# Substitutions in a minibinder against a DUF1801 domain-containing protein

The target is a DUF1801 domain-containing protein from a Verrucomicrobiota bacterium.

Target sequence: MNRDFESIFASLREILRRHSKNLTVTEDTPTRYTLNGGKHPTHKTPVDIAWIHIGKNYVSFHHMGVYGCERLRESLSPALKARMQGESCFNFKKPDEALFKELDQMTVHGFAAFRKAGHL

Starting binder sequence: MTAEELEIEFMRFIFMFMSRMERIRERRRRAGRGGGPDLDEEEERLFREFDRLARRFWKRIQELRAQ

In silico complex, binder last:
Amino acid sequence: MNRDFESIFASLREILRRHSKNLTVTEDTPTRYTLNGGKHPTHKTPVDIAWIHIGKNYVSFHHMGVYGCERLRESLSPALKARMQGESCFNFKKPDEALFKELDQMTVHGFAAFRKAGHL
Amino acid sequence: MTAEELEIEFMRFIFMFMSRMERIRERRRRAGRGGGPDLDEEEERLFREFDRLARRFWKRIQELRAQ
């Protein structure tokens, strides 16, 4: 295991853990951490809403709330956007405290947007 | 159709996508796969498909707001 990847994973896991109130942890392993939103108002199947995964080339941070909040998407820094793969995933090879601080704020806003829209 | 109406419709598609992803992710959890690739091939295809749809929705919503 790359020591940078372990450090990145620990930092990102702490971001999700800090904001996990009323959410369900459905994966919690040395290489994966997943938050599930629980019941949706219009159906009973709970869905995963954010997760972290140590892959071969990156540690990946996924947040589904990004899809539902235009203000959040438009506020992402150029440096954080440079780490994006697709529209909801952020990949890291090295620790970056400033980007992780931004991700922490993004996570709060993304969960709030889902709650306002009735997804949480 | 207004931008607001299209935004509401897009939120429905986000939920449908998340539900499809949950079925795939549940299968992976039952299979006991850990530490594997970032996403499996089916998950990657679904994200690519949904991201294309999302960008079309966002573009159209922006166009409607500019009218």

All structures and outcomes are computed predictions, not measurements.

## 1. W58E

Binder Trp58, in helix 2, lies against target Tyr67, Arg73 and Glu87. The substitution is predicted to be neutral, and the starting design is retained. In a shifted pose, Glu58 still touches Tyr67 and forms a salt bridge with Arg73, a gain perhaps offset by repulsion from Glu87.

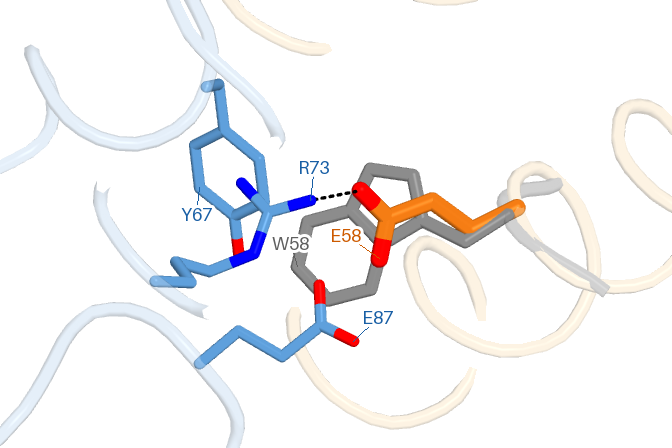
W58E near target Tyr67, Arg73 and Glu87, with the old binder overlaid on the new pose (old side chain gray, new orange, target blue). Dashes in these pictures mark polar contacts in a single prediction; some don't hold up in repeat predictions, and the text doesn't count them.

## 2. R25H

In helix 1, binder Arg25 forms salt bridges with target Glu27 and Asp48, hydrogen-bonds to Thr34 and contacts Trp51, but lies near the positive Arg32. The modelled interface improves, making this mutant the best design so far. His25 hydrogen-bonds to Asp48 and keeps the Trp51 contact. A compact, largely uncharged ring may fit here without repelling Arg32.

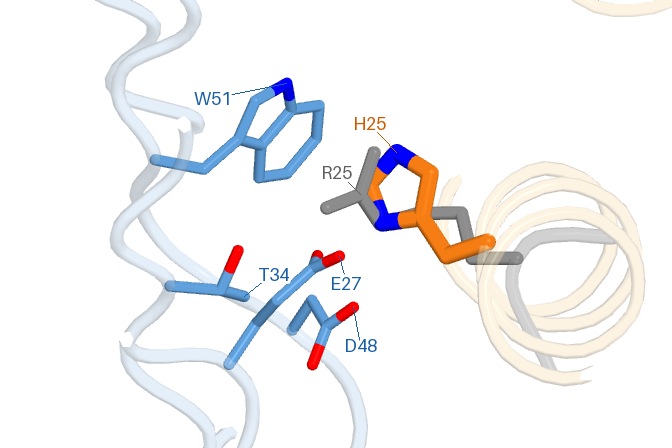
R25H with target Glu27, Thr34, Asp48 and Trp51.

## 3. R65F

Binder Arg65, near the end of helix 2, forms a salt bridge with target Glu70. Predicted affinity is far lower, and the R25H design stays. No reliable binding arrangement emerges, possibly because phenylalanine cannot pair with the carboxylate.

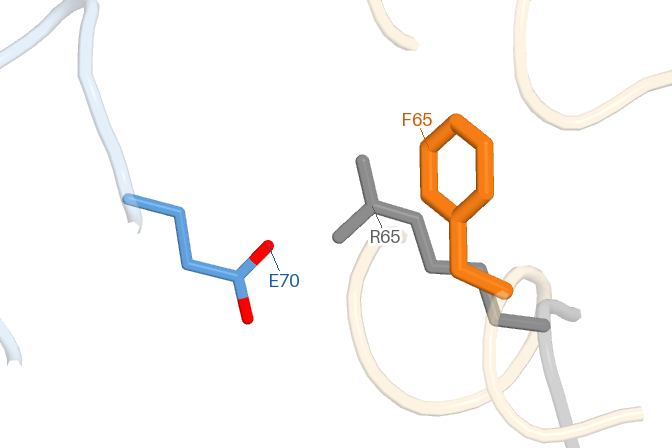
R65F overlaid on the earlier design's pose, beside target Glu70.

## 4. F10L

Binder Phe10, in helix 1, only grazes target Tyr67. With leucine, the modelled interface deteriorates sharply, so the substitution is dropped. Leu10 makes no consistent target contact, although losing so slight an interaction hardly explains the size of the effect.

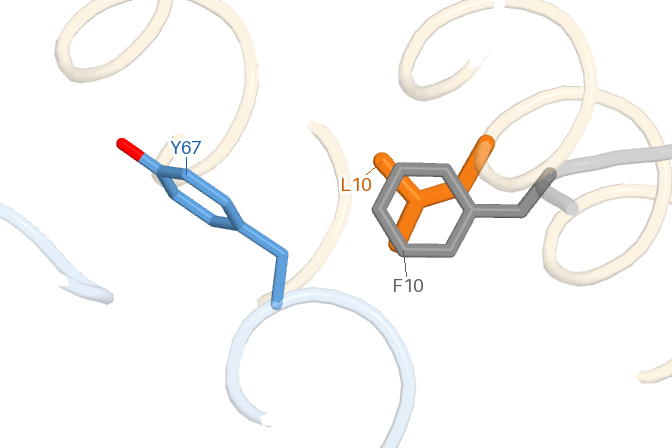
F10L beside target Tyr67.

## 5. F15N

Binder Phe15, in helix 1, nestles among target Gly38, Lys39, His40, Pro41, Val47, Phe114 and His119. The substitution is predicted to be strongly deleterious and is not kept. Asn15 reaches only His40 and Pro41, suggesting that a small polar amide cannot fill this site.

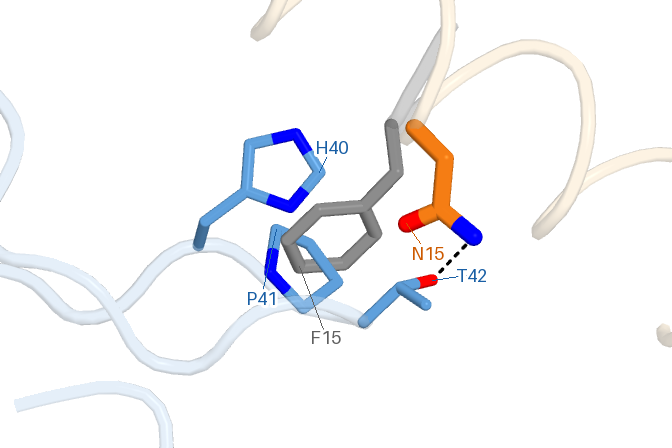
F15N near target His40, Pro41 and Thr42, with the old binder overlaid on the new pose.

## 6. R65L

Leucine replaces binder Arg65, the salt-bridge partner of target Glu70. This mutant has much lower predicted affinity and is set aside. Leu65 has no persistent target contact. Since aromatic and aliphatic replacements both fare badly, the positive charge probably matters.

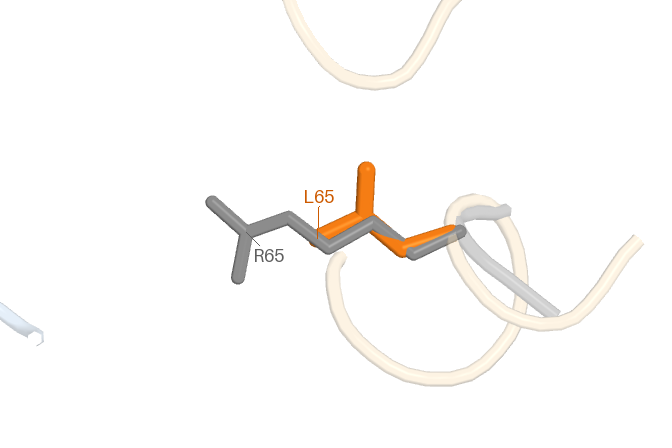
R65L with the old binder overlaid on the new pose and no target residue close enough to show.

## 7. F17V

In helix 1, binder Phe17 rests against target Tyr67. The modelled interface deteriorates markedly, and phenylalanine is retained. Val17 makes no lasting target contact, and binder Phe15 loses target Gly38, Lys39 and Phe114. Valine's short reach and poor helix propensity may both contribute.

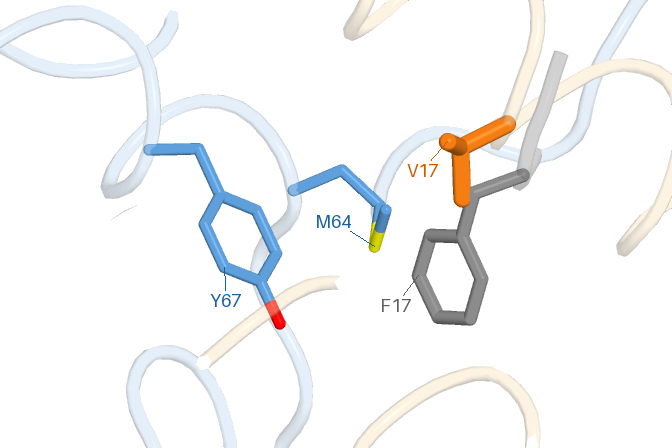
F17V with target Met64 and Tyr67.

## 8. F47S

Binder Phe47, in helix 2, contacts target Trp51, His62 and Met64. Serine is predicted to be highly deleterious and is not adopted. Ser47 merely brushes His62, probably leaving a largely hydrophobic patch uncovered.

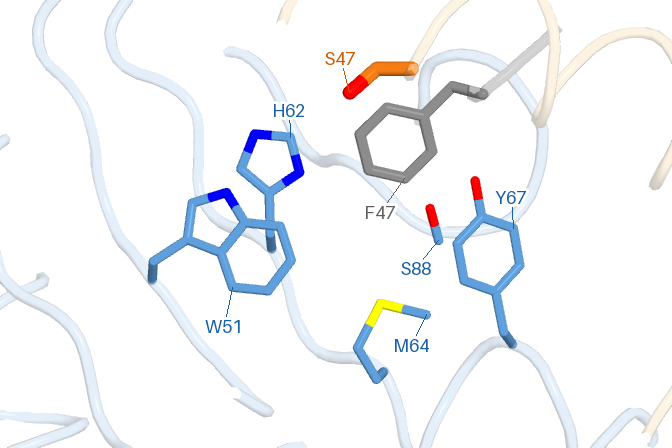
F47S with target Trp51, His62, Met64, Tyr67 and Ser88.

## 9. F15H

Histidine replaces binder Phe15, whose ring spans the target site from Gly38–Pro41 to Val47, Phe114 and His119. Predicted affinity is again far lower, and the R25H design stands. His15 contacts only target His43. Together with F15N, this suggests a need for hydrophobic bulk that a smaller, polar ring cannot meet.

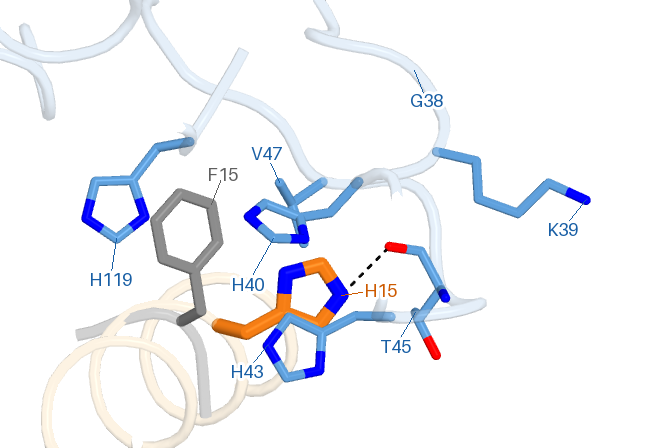
F15H with target Gly38, Lys39, His40, His43, Thr45, Val47 and His119.

## 10. S19Q

Binder Ser19, in helix 1, lightly touches target His40, His43 and Val47. The mutant is discarded because the modelled interface deteriorates severely. Gln19 lies against His40 and hydrogen-bonds to it, so the contacts do not explain the loss, though the longer side chain may crowd this loop.

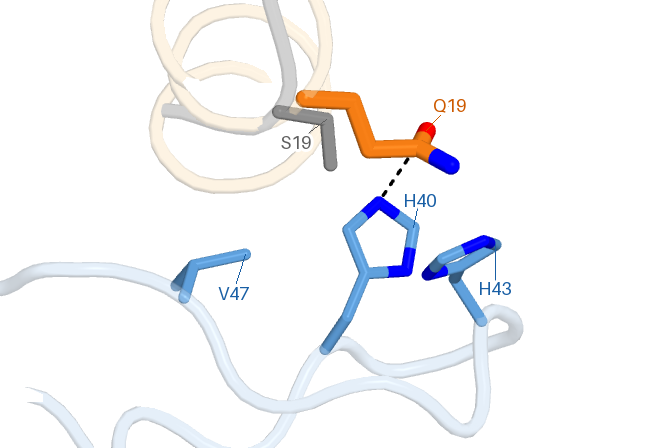
S19Q with target His40, His43 and Val47.

## 11. R12I/F15H/F50Y

Binder Arg12, in helix 1, has no regular target partner, Phe15 fills the site around target Val47 and Phe114, and Phe50, in helix 2, meets target Tyr67. The combination is predicted to be strongly deleterious and is dropped. It yields no dependable pose. F15H, damaging alone, could suffice to explain this, leaving the other substitutions unresolved.

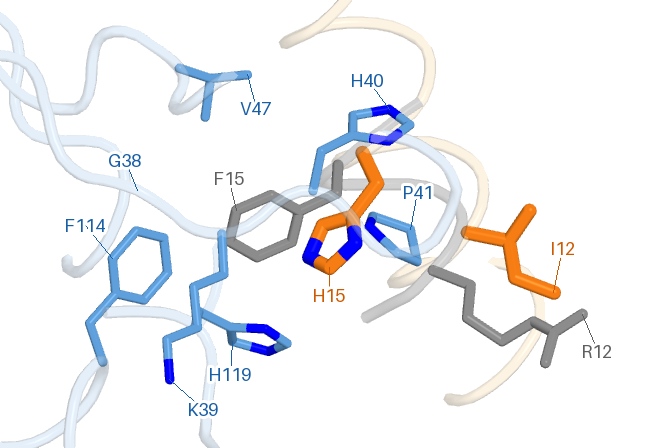
F15H and R12I with target Gly38–Pro41, Val47, Phe114 and His119.

## 12. E43Q

In helix 2, binder Glu43 makes only marginal contact with target Trp51. Predicted affinity is much lower with glutamine, so glutamate stays. Gln43 skims Trp51 and His62, while binder Met18 loses target Phe114. These small changes do not account for the outcome.

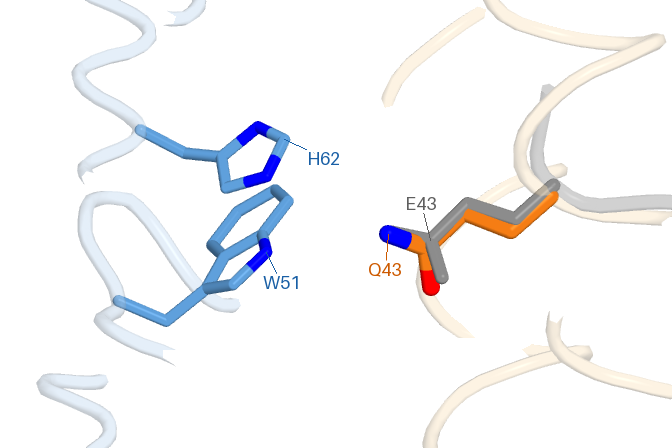
E43Q with target Trp51 and His62.

## 13. F17W

Tryptophan replaces binder Phe17, which contacts target Tyr67. A large deterioration of the modelled interface follows, and the mutant is not carried forward. Trp17 meets target Trp51 and Met64 instead, and binder Phe15 loses target Gly38, Lys39 and Pro41. With both valine and tryptophan disfavored, phenylalanine's size may be what seats helix 1 well.

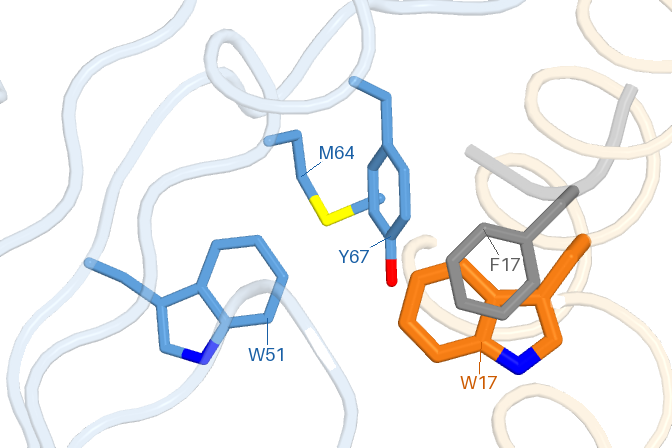
F17W with target Trp51, Met64 and Tyr67.

## 14. R12V/F17Y/R28K

Binder Arg12 lacks a consistent target contact, Phe17 touches target Tyr67, and Arg28, also in helix 1, lies against the like-charged target Arg32. Together the substitutions are predicted to be highly deleterious, and none is kept. No pose is modelled with confidence. The sensitivity of position 17 makes F17Y a suspect, but its effect is not isolated.

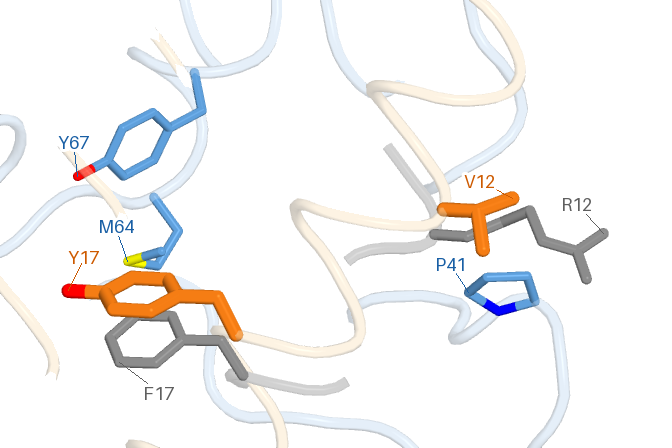
F17Y and R12V with target Pro41, Met64 and Tyr67.

## 15. I14L

Binder Ile14, in helix 1, sits against target Tyr67. The mutant's predicted affinity is far lower, leaving R25H the best design so far. Leu14 keeps Tyr67 and adds target Phe114, but binder Phe15 loses target Gly38, Lys39 and Pro41. The different branching may disturb this neighbor's fit.

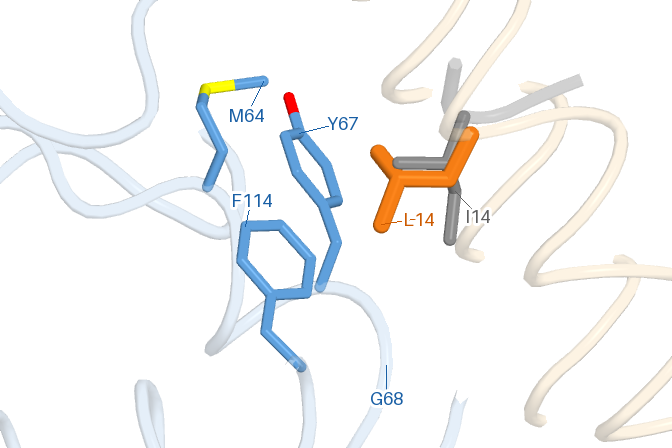
I14L with target Met64, Tyr67, Gly68 and Phe114.

## 16. E22T

Binder Glu22, in helix 1, hydrogen-bonds to the backbone of target Asp48 while lying near its negative side chain. Threonine is predicted to be beneficial, and R25H/E22T becomes the best design so far. Thr22 preserves the hydrogen bond and fits against target Val47 and Asp48, probably relieving charge repulsion. Binder Arg29 switches its salt bridge from target Asp48 to Glu27.

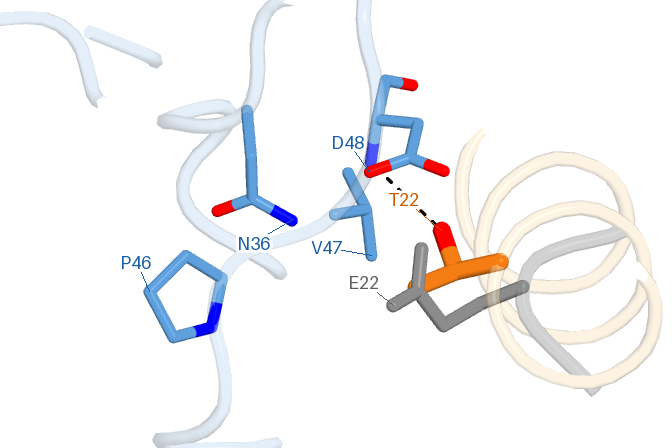
E22T with target Asn36, Pro46, Val47 and Asp48.

## 17. W58E

In the R25H/E22T design, binder Trp58 hydrogen-bonds to the backbone of target Tyr67 and contacts Tyr67, Arg73 and Glu87. The modelled interface deteriorates sharply, so tryptophan stays. Glu58 again pairs with Arg73 and lies near the like-charged Glu87, but now loses Tyr67. Unlike in mutant 1, a backbone hydrogen bond is sacrificed too, which may explain the different outcome.

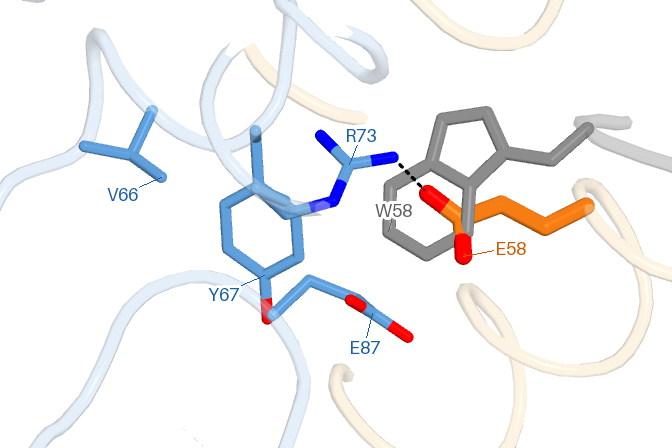
W58E with target Val66, Tyr67, Arg73 and Glu87.

## 18. M11T/S19A/Q62R

In helix 1, binder Met11 contacts target His119, and Ser19 grazes target His43 and Val47. Binder Gln62, in helix 2, just reaches target Glu70. Predicted affinity is higher, and all three substitutions join the best design so far. Thr11 meets target Phe114, Ala117 and His119, Ala19 lightly touches Val47, and Arg62 forms a salt bridge with Glu70. Closer packing and the added charge pair could both help, but their contributions cannot be separated.

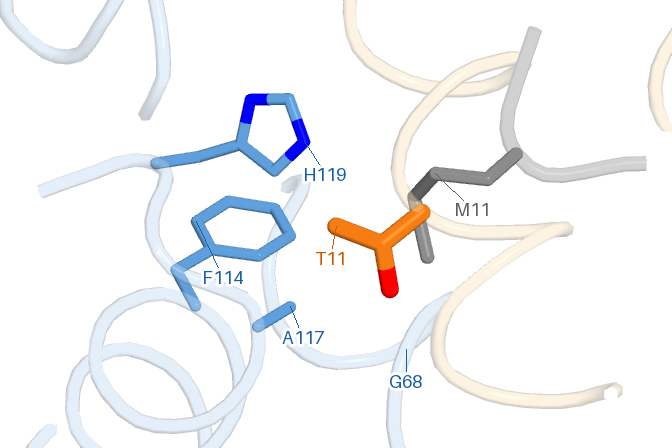
M11T with target Gly68, Phe114, Ala117 and His119.

## 19. E4Q/F10L/P37A

Binder Glu4, in helix 1, forms a salt bridge with target Lys116, Phe10 now rests against target Tyr67, and Pro37, in the connecting loop, skims target His53. This mutant is predicted to be strongly deleterious and is not adopted. The pose shifts, Gln4 and Ala37 have no stable target contacts, and Leu10 only grazes Tyr67. F10L was damaging alone in an earlier background, and the lost salt bridge may add to the cost.

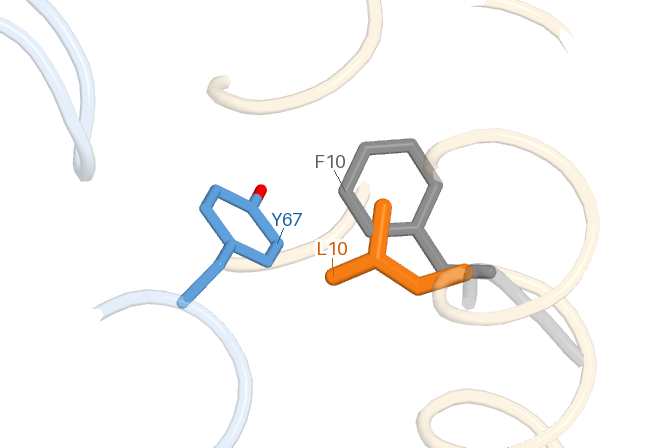
F10L beside target Tyr67, with the old binder overlaid on the new pose.

## Final design and target preferences

The best design overall is mutant 18, carrying M11T/S19A/E22T/R25H/Q62R. Its interface is modelled with confidence, and its predicted affinity is far higher than that of the starting design.

Final binder sequence: MTAEELEIEFTRFIFMFMARMTRIHERRRRAGRGGGPDLDEEEERLFREFDRLARRFWKRIRELRAQ

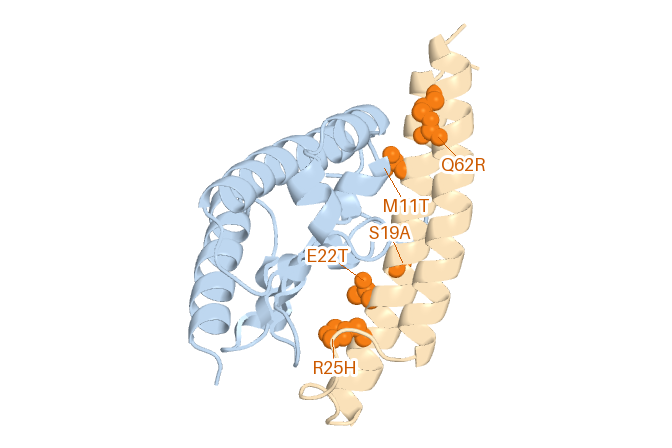
The final complex, with the target pale blue, the binder pale orange and side chains that differ from the start as orange spheres.

The predictions favor a closely fitted hydrophobic center. Binder Phe15 occupies the site around target Val47, Phe114 and His119, while binder Phe47 and Met18 cover target Trp51 and Met64. Target Tyr67 is surrounded by binder Phe10, Ile14, Phe50 and Trp58 and hydrogen-bonds to binder Asp51. Phenylalanine is also preferred at binder position 17, despite losing its Tyr67 contact in the final model.

At the edges, the models favor compact polar side chains at binder positions 22 and 25, near target Asp48 and Glu27, and arginine at 65 facing target Glu70. Binder Thr11, Ala19 and Arg62 are supported only as a group. Salt bridges from binder Glu4, Arg29, Asp38 and Arg55 reach target Lys116, Glu27, Arg32 and Glu87, respectively, though none is tested alone.

The predictions argue against shrinking the binder's interface aromatics or making them polar, adding bulk at 17 or 19, removing the charge at 43 or 65, and placing like charges near target Arg32 or Asp48. Even the conservative I14L is disfavored, so a new contact does not by itself imply higher predicted affinity.